# Reshaping a minibinder against Pantoea GspS

The starting design is a 75-residue helical minibinder that lays its second helix across a mostly helical face of GspS, the type II secretion system pilot lipoprotein from Pantoea. Its C-terminal tail rests on the target as well.

Target: MLLCHKIKATVILCSLILSGCETPRHDVPDSHTQRQQLAALIASANWLRDRCHRLDIPAQPKIIAHALAQAKEKGWEMKNIKPQKLQQDIQTRYQAISDDEMTTVNKCGALNRASAPFLQGINR

Starting design: MSEEERLKRFFRILREELRERLKSEEDVDEFEFLVRVNGPEDVEKAAKLSEEEIRKELKAFLARKKNFGEDFFFQ

Co-folded model of the target and the binder:
């Protein structure tokens, strides 16, 4: 049954914005996307610790270990993520957060809400 | 069109689509900020699309993200 009005539009569904739809496994992003998302998450946690009074958030090595463990639990292989490149990307994302024109208060609110599921259990 | 102009157009369209879905400018600002943090290279790729294509892809993306913010970083 063809109900999508497919005759009306060229269907370009394989390239969904902001996700790793290009991987052989649709549920697992490619290495480049994995590295970028990990870097953003780790930088966000660093920023929360440094600038938002989240003194309960541990130092970066433990943040990285927690992020990799959660990614592995979600089926990410991460074989091609080079540690030095990840560190560079973390620094780039951290600087981008710092340079963003939003107020510190609003950055803290946004990052706290987005990171809450990840940060749960980080000190266990 | 310059890369800067393409990015401005992309975020303008993103905000239009978010305003149809979110209740406040603060929520729109927050989501846009998270997009800037998370995926700059994916944004640069999307910004090269036409305005019509960008809007179509954003509608599909936002329909999949029923709970904005939950697991935002593990997509």
């Amino acid at each position: 049954m063809l109900l999508c009005h497919k005759i009306k539009a060229t269907v370009i569904l394989c390239s969904l914005i902001l996700s790793g739809c290009e991987t052989p496994r649709h549920d697992v992003p490619d290495s480049h996307t994995q590295r970028q998302q990990l870097a953003a998450l780790i930088a966000s946690a660093n920023w929360l610790r440094d600038r938002c009074h989240r003194l309960d958030i541990p130092a970066q090595p433990k943040i990285i270990a927690h992020a990799l463990a959660q990614a592995k639990e979600k089926g990410w292989e991460m074989k091609n993520i080079k540690p030095q490149k990840l560190q560079q990307d973390i620094q780039t994302r951290y600087q981008a957060i710092s340079d963003d024109e939003m107020t510190t208060v609003n950055k803290c609110g946004a990052l706290n809400r987005a990171s809450a599921p990840f940060l749960q259990g980080i000190n266990r | 069109m310059s890369e800067e102009e393409r990015l401005k157009r992309f975020f303008r369209i993103l905000r239009e689509e978010l305003r149809e879905r979110l209740k406040s400018e603060e929520d729109v600002d927050e989501f846009e900020f998270l997009v800037r943090v998370n995926g700059p290279e994916d944004v640069e790729k999307a910004a090269k699309l036409s305005e019509e294509e960008i809007r179509k892809e954003l509608k599909a993306f936002l329909a999949r993200k029923k709970n904005f913010g939950e697991d935002f970083f593990f997509q």

Every structure and binding effect here is computed rather than measured.

On helix 2, binder F33 sits among target D100, M102, K107, A110 and L111, while binder L34 and V37 cover the nonpolar surface nearby. Binder E30 and R36 form salt bridges with target R113 and D100, respectively. From helix 3, binder E41 hydrogen-bonds to target H32, and in the tail, binder F73 and F74 both lean on target L41.

Each variant is made from the best design so far, the parent sequence, and its swaps carry forward only if it improves on that parent.

## F33M/L34K/A46L/Q75A

Binder F33 starts in its pocket by target L111, and binder L34 covers target A110 and A114. Binder A46 has no steady contact, and binder Q75 grazes target Q37. Versus the parent sequence, this variant is predicted to bind far worse. It cannot be placed reliably. Removing a ring and putting a charge over two alanines are the likely problems, though neither swap is isolated.

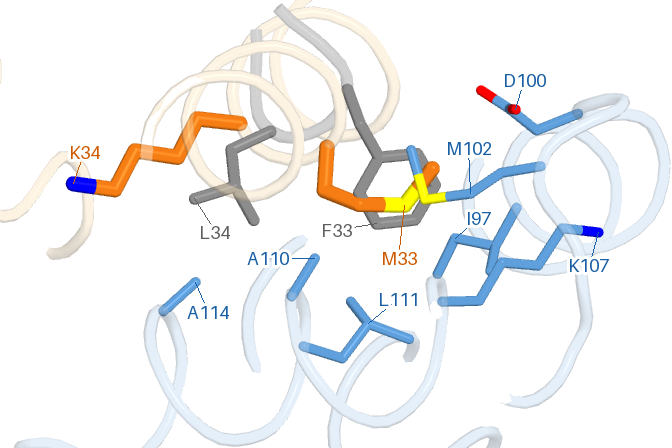
Binder F33M and L34K near target A110, L111 and A114, with old side chains gray, new ones orange and target residues blue. Throughout, dashed lines are the polar contacts of just the one model drawn; the text counts only contacts that most of the models share.

## G69P

In the binder's tail, G69 only brushes target A114. Following G69P, the modelled complex is about as stable as before. The proline rests against target R113 and A114, but the binder shifts, gaining some contacts and losing others, so the effects may cancel.

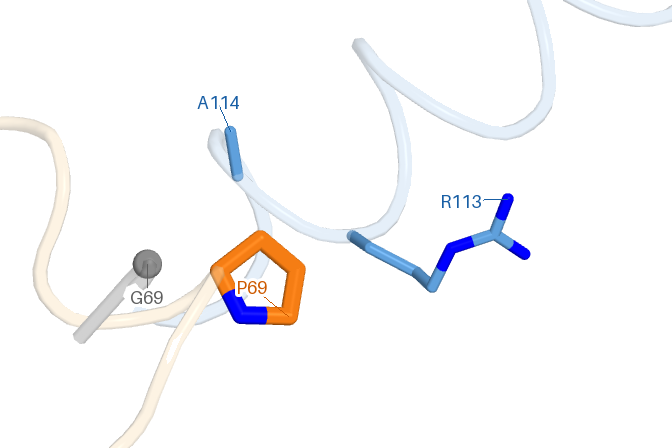
Binder G69P beside target R113 and A114.

## V35F/V37I/E41D/E57L

Binder V35 has no steady partner, while V37 touches target I97 and makes a backbone hydrogen bond to target R93. Binder E41 meets target H32 and Q36, and binder E57 meets target I17. The variant's predicted grip is about as tight as before. The binder's I37 keeps valine's contacts and D41 keeps the histidine hydrogen bond, while F35 and L57 find no lasting partner. The conservative swaps probably preserve what matters.

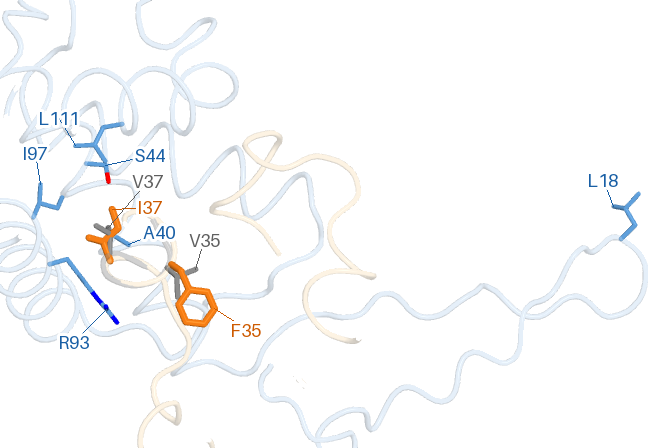
Binder V37I and V35F with target residues including R93, I97 and L111.

## G39M

Binder G39, in the turn between helices 2 and 3, lightly touches target Q36. Versus the parent sequence, G39M is predicted to bind better, and it becomes the new parent. The methionine itself makes no steady target contact. Instead the binder shifts, bringing its V37 against target D100 and its N38 against target A40, while its R36 gives up a backbone hydrogen bond to target R93. Replacing a flexible glycine may favor a turn that seats helix 2 better, but G69P gained the same contacts without benefit, so they do not explain the result alone.

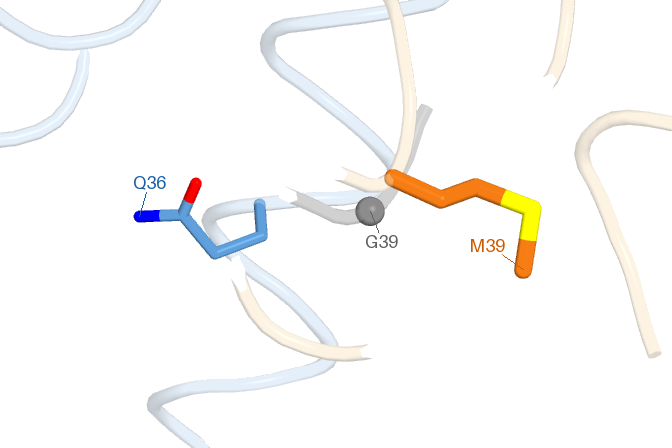
Binder G39M near target Q36.

## S2T

Binder S2, at the N-terminus, has no lasting contact with the target. Following S2T, the computed complex is about equally stable. The pose moves, but threonine also stays off the interface, which probably explains the indifference.

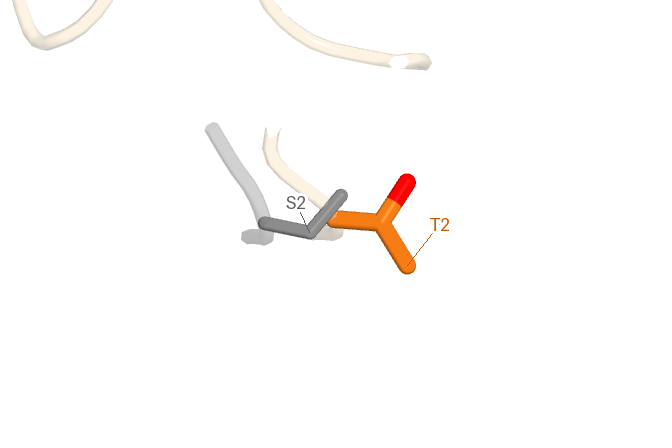
Binder S2T, with no target residue close enough to draw.

## F33E

The ring of binder F33 lies against target M102, A110 and L111, with target D100 and K107 alongside. The F33E variant's predicted grip is far looser than before, and no dependable pose emerges. Burying a carboxylate in this largely nonpolar pocket is probably costly, even with a lysine nearby.

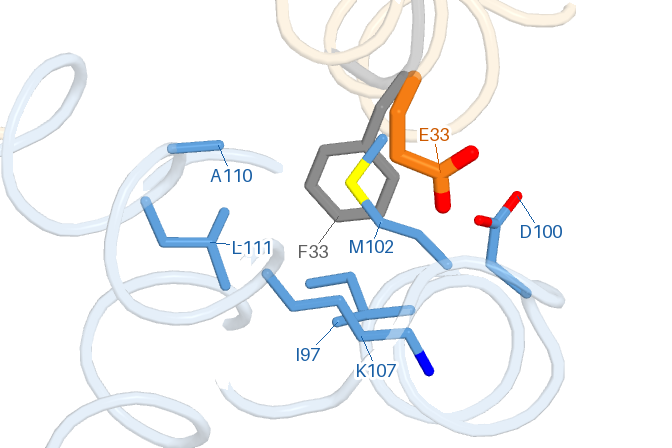
Binder F33E, laid onto the parent's pose, among target D100, M102, K107 and L111.

## E30Q/R36L/E70A/F72W

Binder E30 and R36 pair with target R113 and D100. In the binder's tail, E70 touches target P117 and F72 has no steady partner. Versus the parent sequence, the variant is expected to bind far worse. Its placement is too uncertain to read contacts from. Losing both salt bridges is a plausible cause, but the tail swaps may contribute.

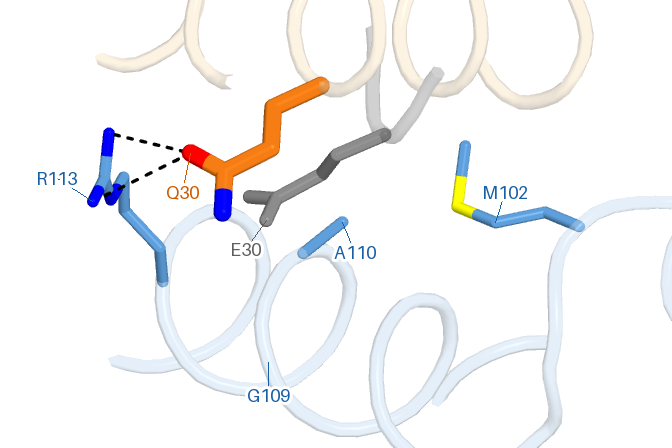
Binder E30Q near target A110 and R113.

## F33K

This swap puts a positive charge at binder F33, whose pocket includes target D100 as well as M102 and L111. Following F33K, the modelled complex is far less stable, with no reliable pose. Since both charges fare badly, the pocket seems to want nonpolar bulk more than a partner for either of its charged residues.

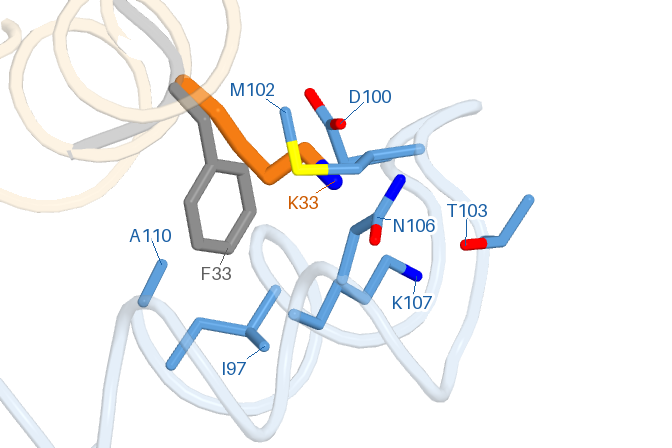
Binder F33K, overlaid on the parent's pose, near target D100, M102 and K107.

## V37Y

Binder V37 nestles against target I97 and D100, with a backbone hydrogen bond to target R93. The V37Y variant's computed grip is far looser than before. Yet tyrosine touches target R93, A96, I97 and D100 and hydrogen-bonds to the aspartate. The backbone bond is gone and the pose shifts, suggesting that the large ring props the helix out of its seat.

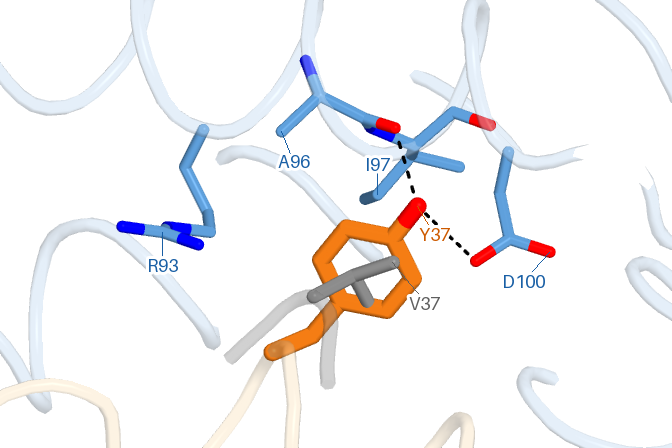
Binder V37Y against target R93, A96, I97 and D100.

## F33H/L34V/V37A/E41A

Binder F33, L34 and V37 together cover target I97, A110, L111 and A114, and binder E41 hydrogen-bonds to target H32. Versus the parent sequence, this variant is predicted to bind far worse. It finds no convincing position on the target. A more polar ring and smaller neighbors probably erode the helix's whole nonpolar face.

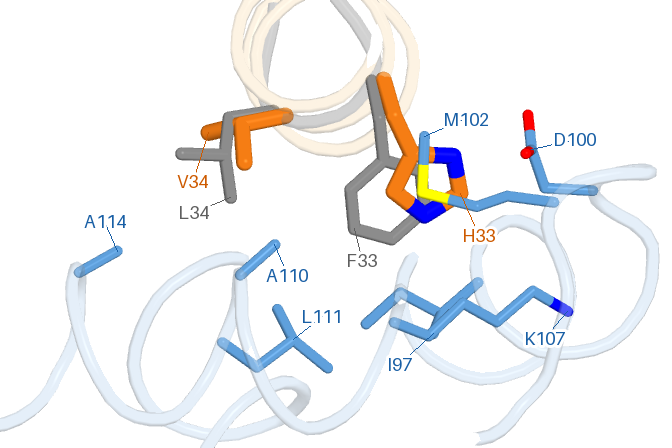
Binder F33H and L34V, laid onto the parent's pose, near target A110, L111 and A114.

## F33I/N38D/F72N/F74Y

Binder F33 fills its pocket, binder N38 touches target A40, and binder F72 has no steady contact. Binder F74 lies among target L41, Q70, A71, K74 and W76. Following these swaps, the predicted complex is far less stable, and its geometry is uncertain. Isoleucine may be a poor fit for a space shaped to a ring, though the new charge near target A40 or the tail swaps could also be responsible.

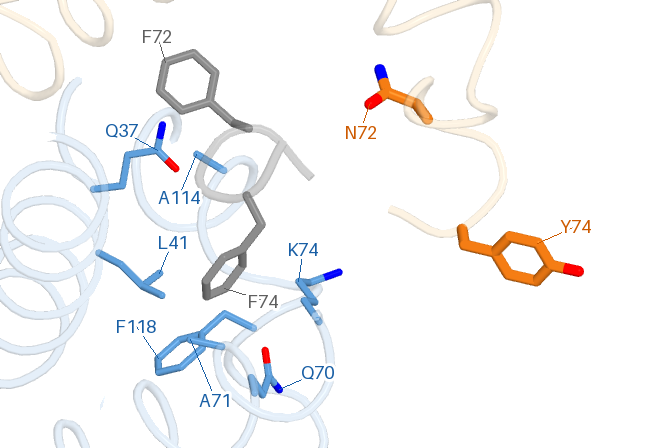
Binder F74Y and F72N, overlaid on the parent's pose, with target L41, Q70 and K74.

## E30W/R36M/D71V/F73R

Binder E30 and R36 supply the salt bridges, binder D71 has no lasting partner, and binder F73 covers target A40, L41 and A114. The variant's modelled grip is far looser than before, and no trustworthy pose remains. Both ion pairs are removed and a charge replaces the ring on a nonpolar patch, and either change might account for the loss.

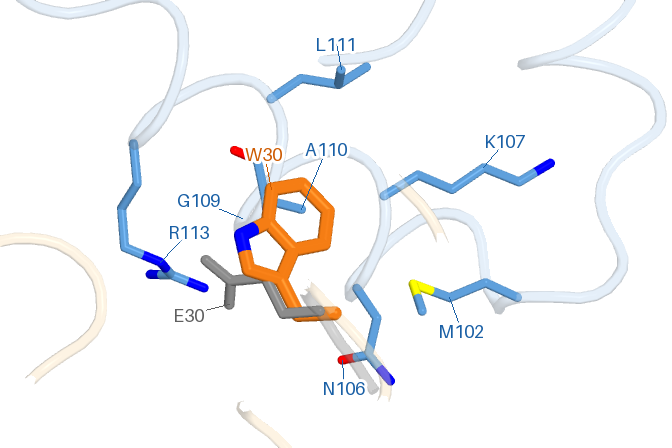
Binder E30W, laid onto the parent's pose, near target A110 and R113.

## A47S/G69P/E70A/F74Q

Binder A47 has no steady contact, and binder G69 skims target R113, A114 and P117. Binder E70 rests on target P117, and binder F74 on the patch around target L41 and W76. Versus the parent sequence, the variant is predicted to bind better, so all four swaps join G39M in the new parent.

Binder P69 now leans on target R113, while binder A70 and Q74 only graze the surface and S47 stays clear. Despite its broad contacts, the F74 ring is dispensable in this combination. Proline may steady a rearranged tail, but it was neutral alone in the starting design, so no single swap earns the credit.

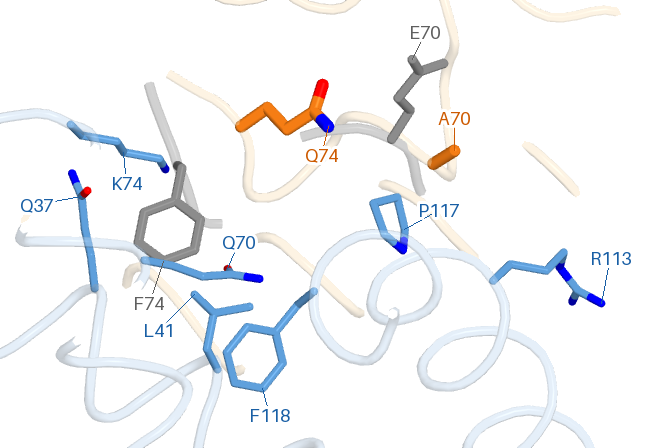
Binder F74Q and E70A with target L41, K74, R113 and P117.

## F73M

Binder F73 still spans target A40, L41 and A114. Following F73M, the computed complex is less stable. Methionine keeps target A40 and L41 but loses A114, which suggests that a broad, rigid ring bridges these two target helices better than a flexible chain does.

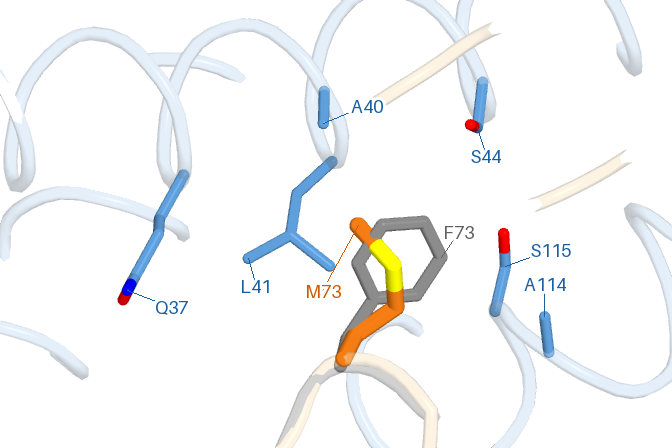
Binder F73M near target A40, L41 and A114.

## Q75N

In the current parent, the binder's terminal Q75 hydrogen-bonds to target Q37. The Q75N variant's predicted grip is essentially no tighter or looser than before. The shorter amide loses that bond and just brushes target K74. A hydrogen bond at a mobile chain end is probably worth little.

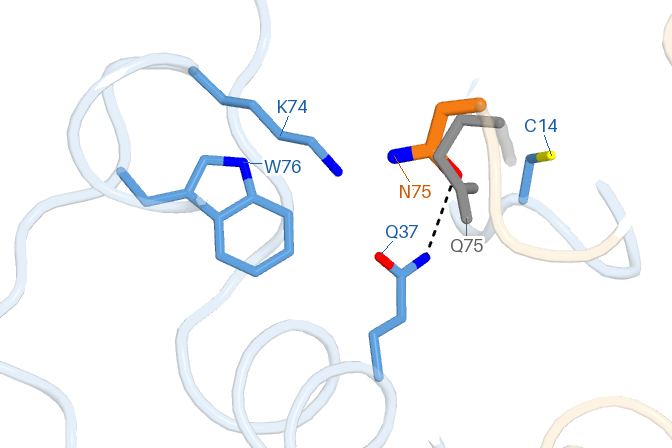
Binder Q75N with target Q37, K74 and W76.

## E30L/L34H/A70I/F73L

Binder E30 pairs with target R113, and binder L34 covers target A110 and A114. In the binder's tail, A70 only skims the surface while F73 spans target A40, L41 and A114. Versus the parent sequence, the variant is expected to bind far worse.

Binder L30 still touches target R113, but the salt bridge passes to binder D27. Binder H34 loses target A110, and binder I70 moves onto target L41 and A114 as binder L73 disengages. These substitute contacts apparently cannot make up for the originals.

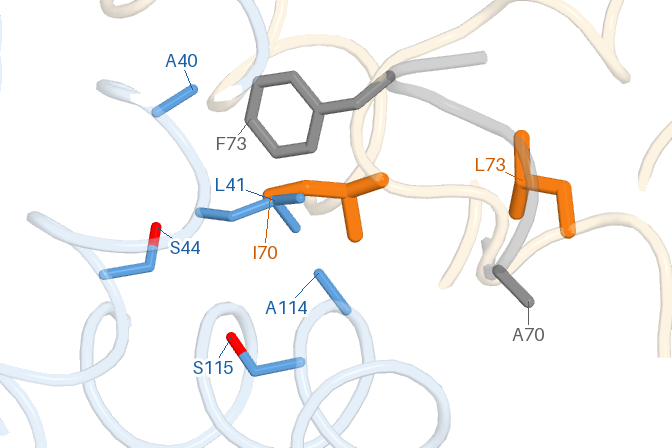
Binder F73L and A70I near target A40, L41 and A114, with the parent laid onto the new pose.

## E41R

This swap reverses the charge of binder E41, which hydrogen-bonds to target H32. Following E41R, the modelled complex is about equally stable. Arginine also bonds to the histidine, rests against it and adds a backbone hydrogen bond with target Q36. The sign of the charge seems unimportant here.

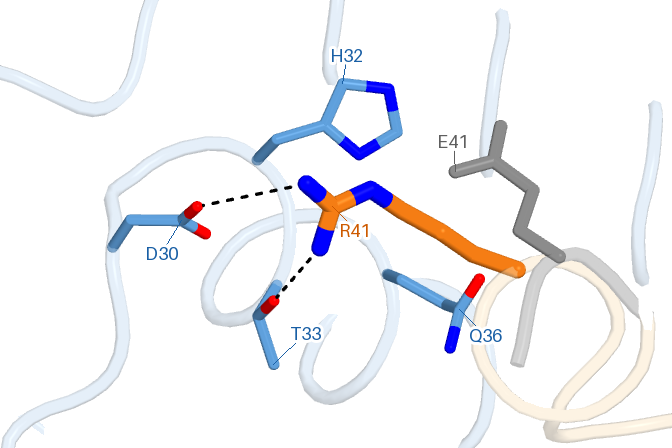
Binder E41R beside target H32 and Q36.

## D29E

Binder D29 makes only glancing contact with target M102. The D29E variant's computed grip is about as tight as before. Glutamate still just grazes the methionine, so the extra length appears to add nothing.

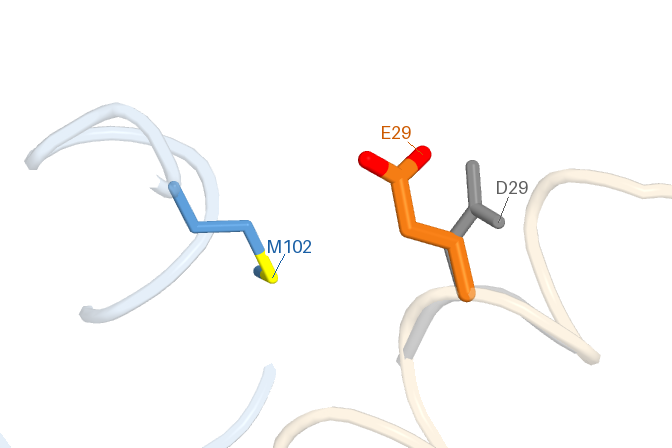
Binder D29E near target M102.

## D29E/V37I/E41D/Q75N

Binder D29 grazes target M102, and binder V37 sits against target A96, I97 and D100. Binder E41 and Q75 hydrogen-bond to target H32 and Q37, respectively. Versus the parent sequence, this variant is predicted to bind worse.

Binder E29 now rests on target M102, binder I37 and D41 keep their hydrogen bonds, and binder N75 has no steady partner. The shifted pose also picks up target T10 and I12. Each swap appeared earlier in a neutral variant, and the contacts do not clearly explain the decline, though small costs may add up.

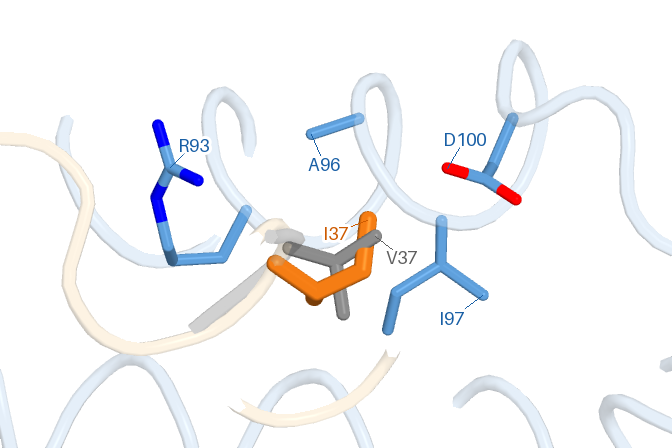
Binder V37I against target R93, A96, I97 and D100.

## The design with G39M/A47S/G69P/E70A/F74Q

The best design overall carries these five swaps. It is predicted to bind far better than the start, with a confidently modelled interface.

Final design: MSEEERLKRFFRILREELRERLKSEEDVDEFEFLVRVNMPEDVEKASKLSEEEIRKELKAFLARKKNFPADFFQQ

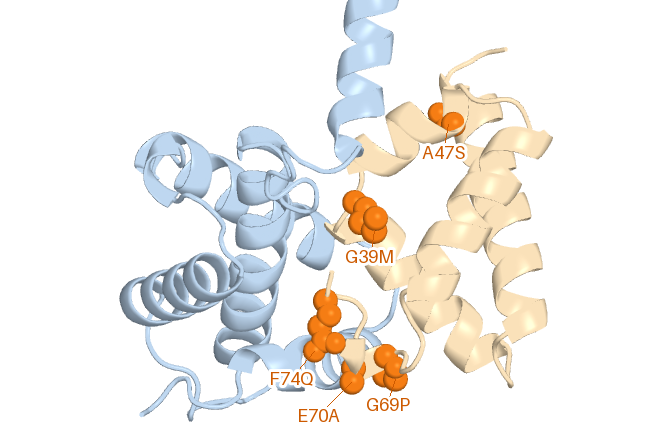
The whole final complex, with the target pale blue, the binder pale orange and the side chains that differ from the start as orange spheres.

## What GspS wants from a binder

The predictions favor a closely fitting nonpolar face on helix 2. Binder position 33 does best with phenylalanine in the pocket by target M102, A110 and L111, and either charge there is very costly. Binder position 37 favors a compact branched side chain that preserves the backbone hydrogen bond to target R93. Valine suits it, isoleucine appears in one neutral and one poorer combination, and tyrosine should be avoided.

Binder L34 and the salt bridges from binder E30 and R36 to target R113 and D100 also look worth keeping. Every variant that changes them is predicted to bind far worse, although none changes one alone.

In the binder's tail, the predictions favor phenylalanine at 73, spanning target A40, L41 and A114, while a ring at 74 is not required. Binder positions 29, 41 and 75 accept the polar swaps tried singly. The computed gains come from the turn at binder position 39 and from a set of swaps mostly in the tail, so the predictions favor preserving the helix face and F73 while varying the loops around them.